A nanobody against MazF from Brachybacterium

The surface this nanobody covers on MazF, an mRNA interferase from Brachybacterium, is mostly loops. A run of aspartates lies between a tyrosine and a proline, and the rest of the site takes in the start of the chain, another loop and an asparagine on a helix. All the structures and binding outcomes here are computed predictions, not laboratory measurements.

The target sequence is: MRFVRGNVYWADLGHGEKPWVVVSNNARNNALGSALVASMTTSVKPPLDSIVVLDTADSPFTGRILCDDIETLYDDDPVRHGGALRPATIMRIDRALRVAFALR

The starting nanobody is: QVQLVESGGGLVQAGGSLRLSCAASGSTFNIGRMGWYRQAPGKQREVVATSYSDGGTNYADSVKGRFTISRDNDKNTVDLQMNNLKPEDTADYYCRASKKVSYRTFEAYWGQGTQVTVSS

Predicted starting complex, target first:
Amino acid sequence: MRFVRGNVYWADLGHGEKPWVVVSNNARNNALGSALVASMTTSVKPPLDSIVVLDTADSPFTGRILCDDIETLYDDDPVRHGGALRPATIMRIDRALRVAFALR
Amino acid sequence: QVQLVESGGGLVQAGGSLRLSCAASGSTFNIGRMGWYRQAPGKQREVVATSYSDGGTNYADSVKGRFTISRDNDKNTVDLQMNNLKPEDTADYYCRASKKVSYRTFEAYWGQGTQVTVSS
Repeated sequence: MRFVRGNVYWADLGHGEKPWVVVSNNARNNALGSALVASMTTSVKPPLDSIVVLDTADSPFTGRILCDDIETLYDDDPVRHGGALRPATIMRIDRALRVAFALR
Repeated sequence: QVQLVESGGGLVQAGGSLRLSCAASGSTFNIGRMGWYRQAPGKQREVVATSYSDGGTNYADSVKGRFTISRDNDKNTVDLQMNNLKPEDTADYYCRASKKVSYRTFEAYWGQGTQVTVSS
């Protein structure tokens, strides 16, 4: 399994090289040879509940996770591993994904 | 063990079209991701278009709607149809292929490149 949920990978998926957070479950990632990833950005965004604003506890990661901006990252895409988000941030991502997809 | 040869580059006026072709030879089984990159003078190499083994594609924002990647697995070729060319598209264009060599391990192969010049 190349991609792990909650890990950050740098890749150019058409937008220049930028960080992406794996948000899909690990069994799916392993079975399909790809992962669903959310965009990370330092750009200022509207205050939406589908956006996770990182704080100082998330160092060295900064900026925001856009849980409504989802793309596919394939196992053979060129990447570099950027580390893992802390569990508390992954829980915030879980809530933001529910907002983005209108789930309870 | 994979050789990639690009063709189809040249000089074209803005608004024109070119079709690039990349032929893979050698040990071509287990080639997955194939794609096109470009590098303009003084700039970093960037991805232009990608074709995945499952039929998925991806495009750089700057070329969406103008460029189309297509793939022929029988001939081991990947083509890039470039329409409505702009001077900003001037670059060396490189073919890249990813070959699976073991579980979760991939090797990258690059072509020598083909020059595209778009005049205003």

Residues are numbered sequentially along each chain, not by an antibody scheme. At the start, the binder's R33, Y52, D54, S98 and F106 gather around the target's stretch from Y74 to P78. The binder's V47, N58 and D61 meet the target loop from D12 to H15, while its Y103 and R104 reach toward the target's M1. Every substitution is in the binder, and each candidate is built on, and compared with, the best design so far.

Is binding impaired by R96H with F106V? Yes, severely, according to the prediction. In CDR3, R96 grazes the target's D76 and P78, and F106 lies against its D75 and D76. The candidate cannot be placed reliably on the target. Valine may be too small to replace the ring, but histidine also gives up reach and charge, and either could be responsible.

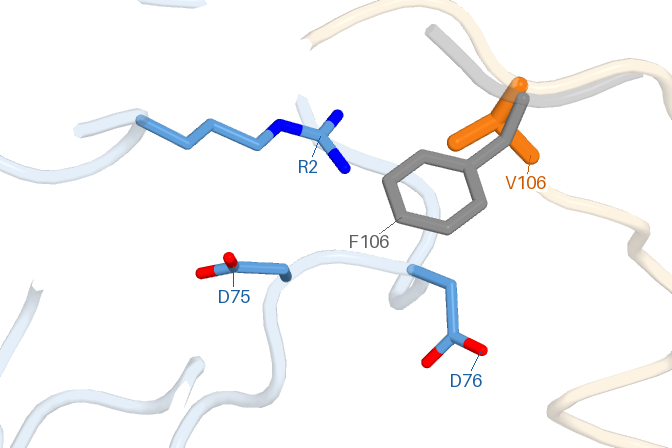
F106V near the target's R2, D75 and D76, overlaid on the earlier pose, with the old side chain gray, the new one orange and target residues blue. Throughout, dashed lines are the polar contacts of just the one model drawn; the text goes by what most predictions agree on, which may be fewer bonds.

Does Y59L with R96L bring about stronger binding? No, predicted binding weakens greatly. Y59 in CDR2 brushes the target's L13 and G14, and R96 the edge of the acidic loop. Neither leucine keeps a lasting contact, and the binder sits differently. Such light contacts hardly explain the loss, so one or both original residues may help shape the binder.

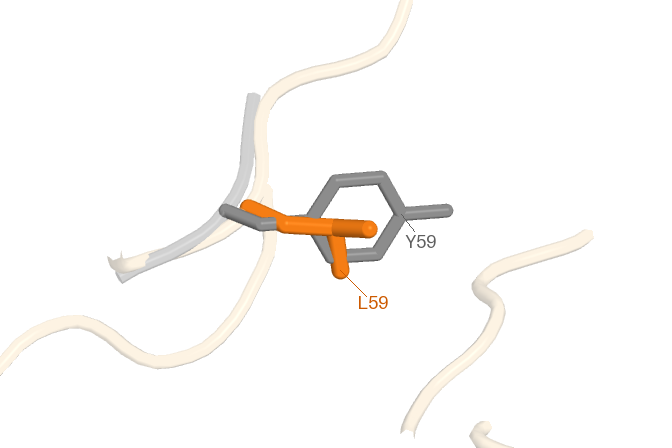
Y59L, with the old binder overlaid on the new pose and no target residue close enough to draw.

Can you tell me if Y52T with Y59F compromises binding? It does, heavily, in the model, which finds no dependable placement. Y52 in CDR2 rests against the target's Y74 and D77 and hydrogen bonds to D77. Threonine keeps a hydroxyl but probably cannot reach as far. The peripheral Y59 loses its hydroxyl too, so the effects cannot be separated.

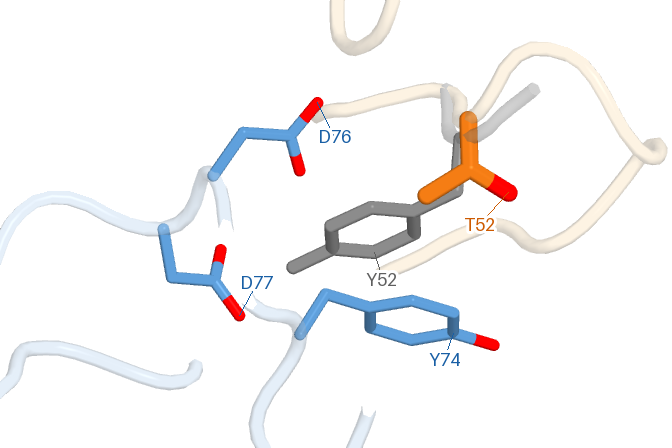
Y52T overlaid on the earlier pose, near the target's Y74, D76 and D77.

Gain, loss or no change from R33Y? A large predicted loss. R33 in CDR1 forms a salt bridge with the target's D77, makes a backbone hydrogen bond with D76, and lies along D76 and P78. With tyrosine, the binder has no convincing position. A flexible, positive side chain probably suits these aspartates in a way that a stiff, neutral ring cannot.

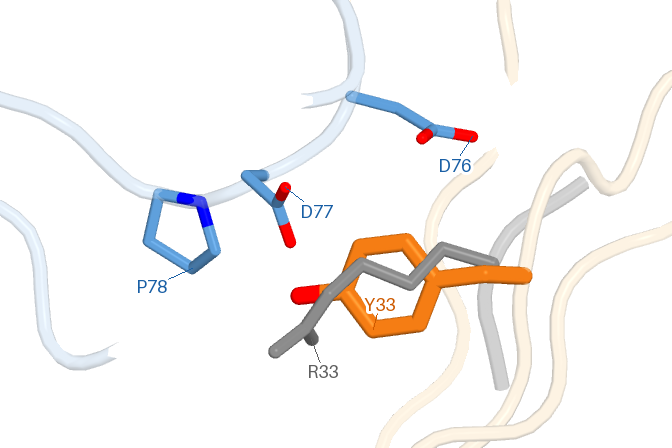
R33Y overlaid on the earlier pose, near the target's D76, D77 and P78.

Do G32E and N58S together impair binding? Yes, the computed impairment is severe, and no trustworthy complex emerges. G32 in CDR1 just reaches the target's D76, so glutamate may bring like charges together. N58 in CDR2 hydrogen bonds to the backbone of the target's L13, which a shorter serine may miss. Either could account for the result.

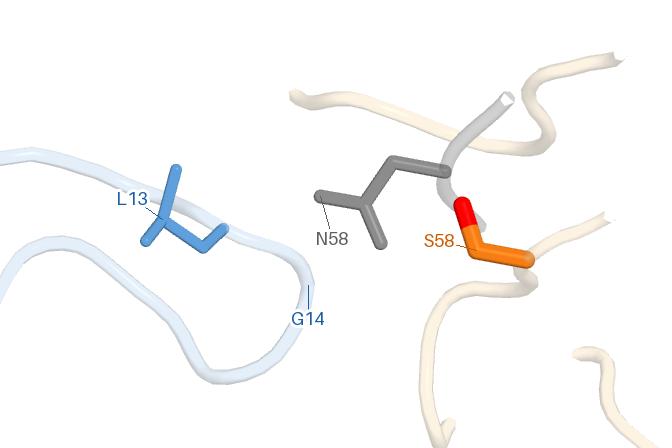
N58S beside the target's L13 and G14.

Does S98L with Y103Q make binding stronger? No, it is predicted to be far weaker, with the binder's position left uncertain. In CDR3, little S98 sits against the target's D76, where a bulky, greasy leucine may fit poorly. Y103 hydrogen bonds to the target's N30 and the backbone of M1. This candidate alone cannot tell us which change matters.

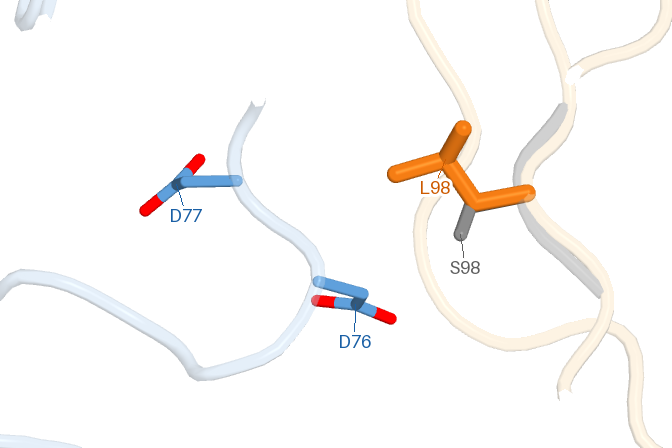
S98L overlaid on the earlier pose, near the target's D76 and D77.

Can you say whether R104L with F106H compromises binding? Yes, badly, in the prediction, and no reliable arrangement is found. R104 in CDR3 lies against the target's M1 and hydrogen bonds to its backbone. Leucine has no side-chain donor or charge, while histidine puts a smaller, more polar ring where F106 covers the target's D75 and D76. Both changes plausibly contribute.

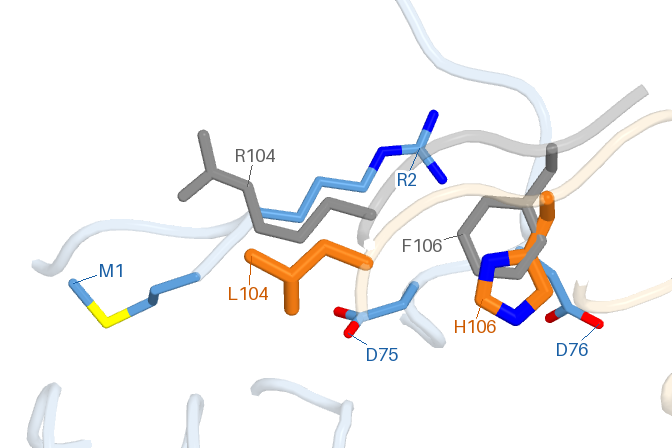
F106H and R104L with the target's M1, R2, D75 and D76.

Is it gain, loss or no change for T105V with A108Y? A clear predicted gain. Neither CDR3 position has a persistent target contact beforehand, and V105 still has none. Y108, however, hydrogen bonds to the target's R2 and the backbone of D76, and settles against D76 and P78.

Nearby, the binder's R96 now leans on the target's P78 and S98 hydrogen bonds to D76, although R104 loses its bond to the M1 backbone. Tyrosine probably helps by spanning a gap that alanine cannot, but neither substitution is tested alone. Both carry forward in the new best design so far.

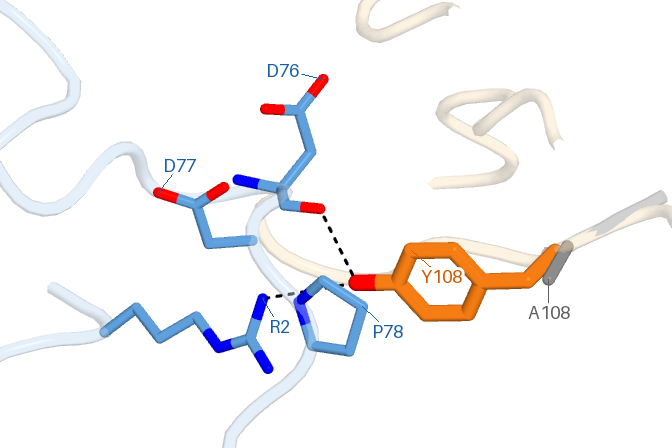
A108Y with the target's R2, D76, D77 and P78.

Is binding impaired by Y103F? No, predicted binding is essentially preserved. Removing the hydroxyl costs the hydrogen bond to the target's N30, and phenylalanine makes no regular contact in its place. That bond therefore seems to be worth little. With no advantage gained, the best design so far keeps Y103.

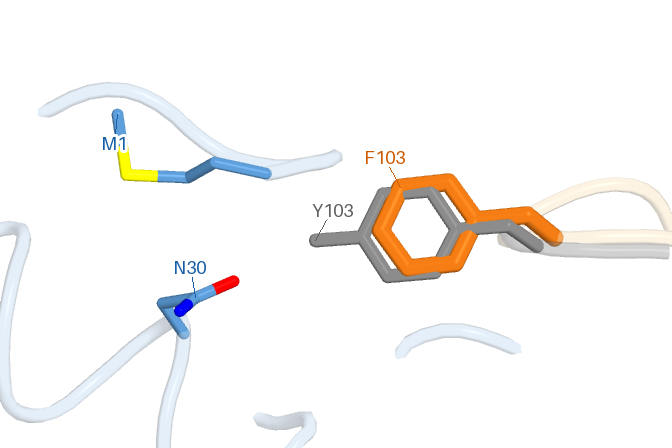
Y103F with the target's M1 and N30.

Does Y52L with N58L bring about stronger binding? No, modelled binding weakens sharply. L52 still touches the target's Y74 but loses D77, and L58 touches the target's L13 without the backbone hydrogen bond. The binder's R33 gains a salt bridge to the target's D76, but both R33 and Y108 lose contact with P78. Nonpolar contact seems a poor replacement for the polar bonds of this CDR2 pair.

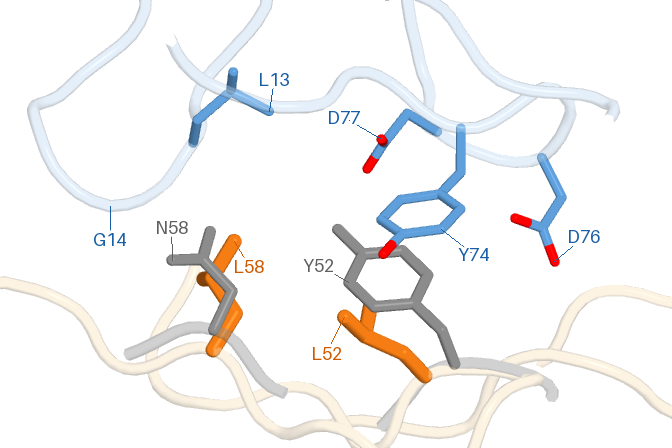
Y52L and N58L with the target's L13, G14, Y74, D76 and D77.

Can you tell me if N58E alone compromises binding? It does, and the predicted drop is large. The hydrogen bond to the backbone of the target's L13 disappears, and the binder takes up another pose, with E58 bonding to the backbone of the target's M1. Asparagine's short, neutral amide may offer a fit that serine, leucine and glutamate all lack.

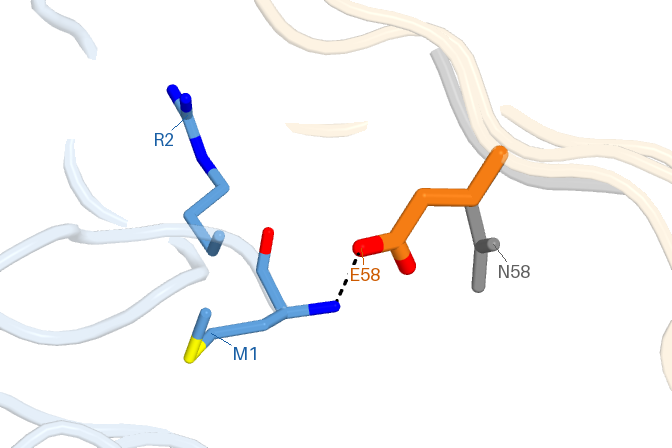
N58E near the target's M1 and R2, with the old binder overlaid on the new pose.

Gain, loss or no change from Y52F with R104H? A large computed loss. F52 keeps the target's Y74 but lets go of D77. In the best design so far, R104 hydrogen bonds to the target's N30 and forms a salt bridge with D75; histidine bonds to both, but without the salt bridge.

The binder's D54 also loses its hydrogen bond to the target's Y74, and R33 trades its D76 backbone bond and P78 contact for a salt bridge to D76. The missing hydroxyl, the missing charge or both may unsettle the interface.

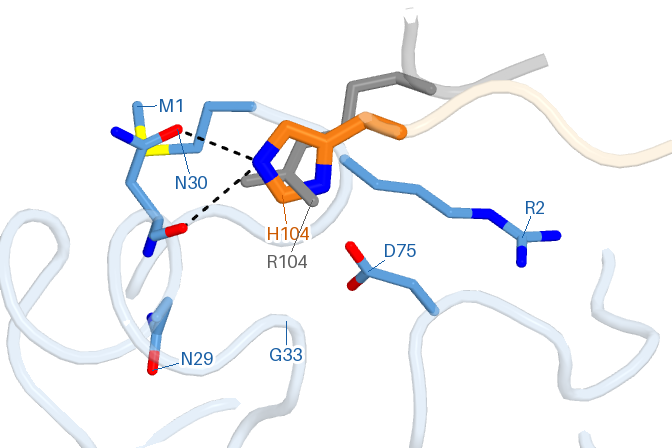
R104H with target residues including M1, R2, N30 and D75.

Does R33P with S98R impair binding? Yes, drastically, in the prediction, leaving no credible placement. Proline lacks both the charge that pairs R33 with the target's D77 and a backbone hydrogen to donate. Arginine at 98 might seem to restore the charge, but it may be too big for the spot where serine bonds to the target's D76.

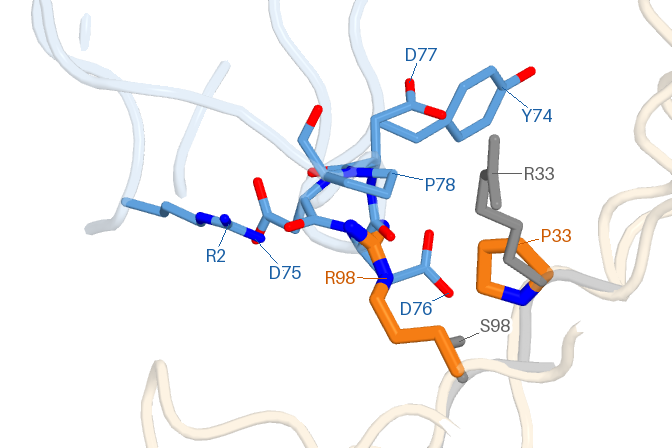
S98R and R33P overlaid on the earlier pose, with the target's R2 and Y74 through P78.

Is stronger binding the result of Y52E? No, binding is expected to weaken greatly, and the model cannot settle on a complex. Glutamate removes the ring that meets the target's Y74 and replaces the hydrogen bond donor for D77 with a negative charge. Repulsion from the aspartates is a likely part of the explanation.

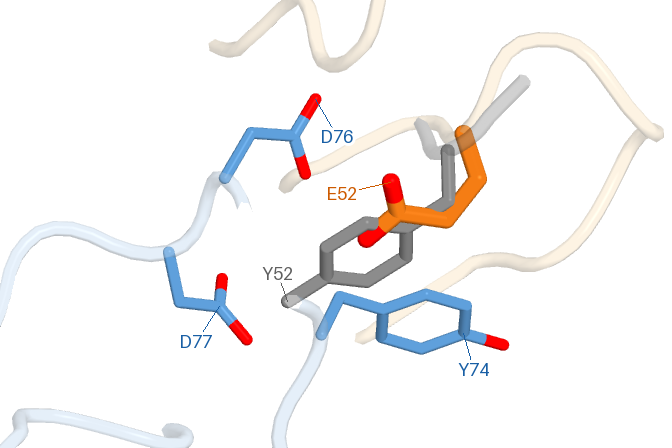
Y52E overlaid on the earlier pose, near the target's Y74, D76 and D77.

Can you say whether Y52W compromises binding? Yes, predicted binding is plainly worse. Tryptophan is aromatic and can donate a hydrogen bond, yet it leaves the target's Y74 and D77. The binder adopts a different pose, with W52 against the target's R2 and bonded to the backbone of D75. Tyrosine's particular size and hydroxyl placement appear to matter.

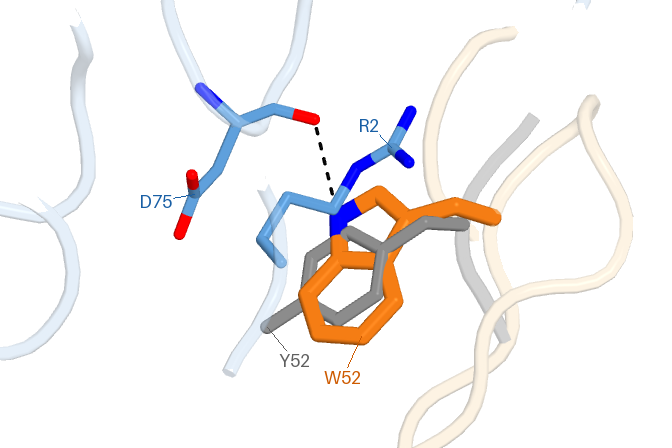
Y52W near the target's R2 and D75, with the old binder overlaid on the new pose.

Is Y59H a gain, a loss or no change? A clear loss in the model. Histidine skims the target's G14 just as tyrosine does, and the binder's R104 even gains some contact with the target's N30. The contacts do not explain this outcome.

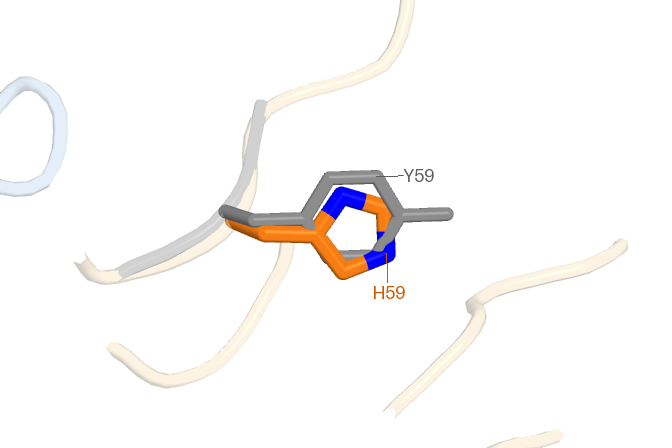
Y59H, with no target residue near enough to be drawn.

Is binding impaired by F106Y? Yes, the prediction is distinctly worse. The ring still lies against the target's D75 and D76, and the binder's R104 again draws closer to the target's N30. The added hydroxyl finds no hydrogen bond with the target, so it may be shielded from water without compensation, though that is only an inference.

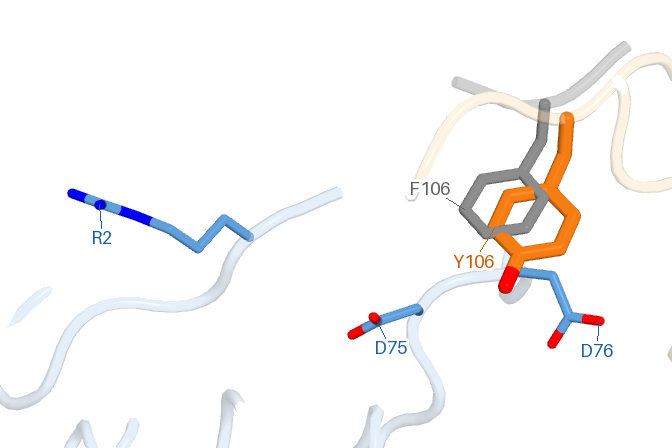
F106Y with the target's R2, D75 and D76.

Does Y103N bring about stronger binding? Yes, clearly stronger binding is predicted. The hydrogen bond to the target's N30 goes, and asparagine makes no sustained target contact, so direct contacts do not explain the gain. Since phenylalanine drops the same bond to no effect, a small polar residue may simply suit this part of CDR3 better than a ring. Y103N carries forward into the best design so far.

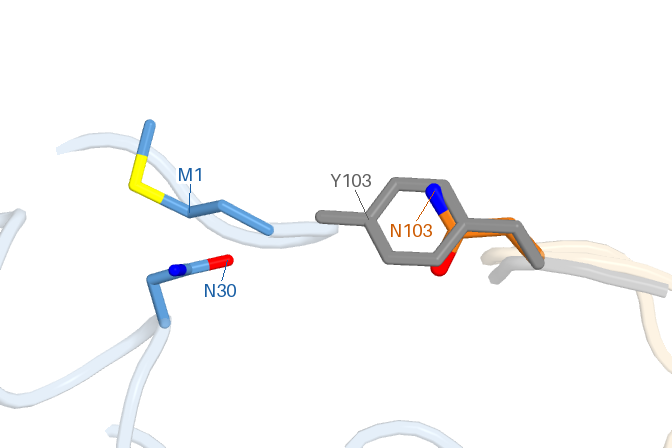
Y103N with the target's M1 and N30.

Can you tell me if R33P with Y108F compromises binding? It does, by a wide predicted margin, with no secure position for the binder. Proline again removes the salt bridge to the target's D77, while phenylalanine lacks the hydroxyl Y108 has for bonding near the target's R2 and D76. Their separate costs are unknown.

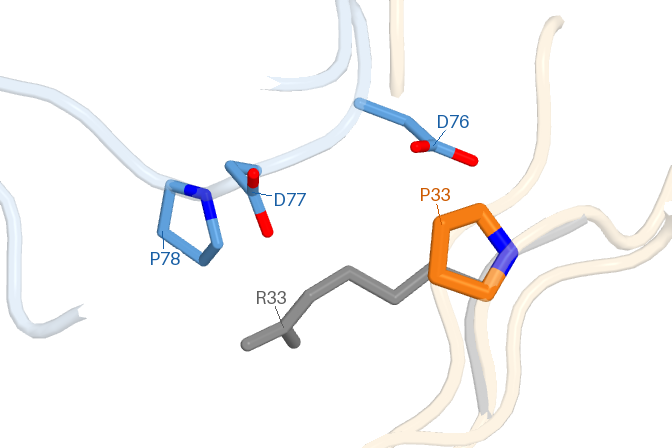
R33P overlaid on the earlier pose, near the target's D76, D77 and P78.

The best design overall carries T105V, A108Y and Y103N. It is predicted to bind better than the start, with moderate confidence in the modelled interface.

Its sequence is: QVQLVESGGGLVQAGGSLRLSCAASGSTFNIGRMGWYRQAPGKQREVVATSYSDGGTNYADSVKGRFTISRDNDKNTVDLQMNNLKPEDTADYYCRASKKVSNRVFEYYWGQGTQVTVSS

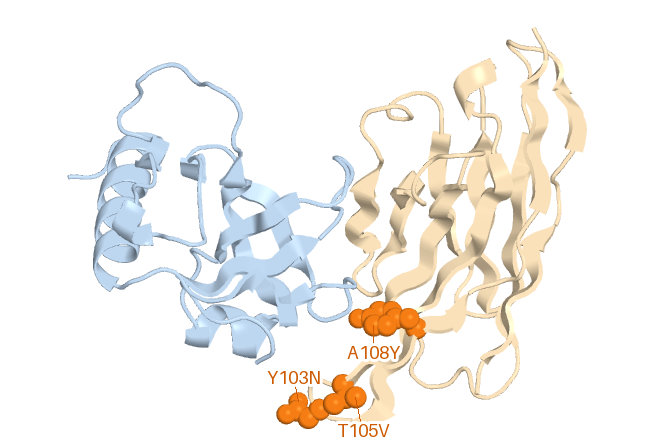
The whole final complex, with the target pale blue, the binder pale orange and the side chains that differ from the start as orange spheres.

So what does this target want from a binder? The predictions favor close, well-matched coverage of its stretch from Y74 to P78. That means arginine at binder position 33 to pair with the target's D77, and tyrosine at 52 to meet Y74 while bonding to D77. It also means phenylalanine at 106 against the target's D75 and D76. Tyrosine at 108, linking the target's R2, D76 and P78, small polar S98, and arginines at 96 and 104 all belong to the favored design, although these positions are only varied in pairs.

At the other target loop, the predictions favor the binder's N58 for its bond to the L13 backbone, with tyrosine kept at 59. The binder's V47, D54 and D61 also contact the target but are never varied. Position 103 does best with asparagine and appears to need no target contact. The changes to avoid, on these predictions, are removing the charge at 33, putting glutamate at 52 or 58, and assuming that one aromatic side chain can stand in for another at 52, 59 or 106.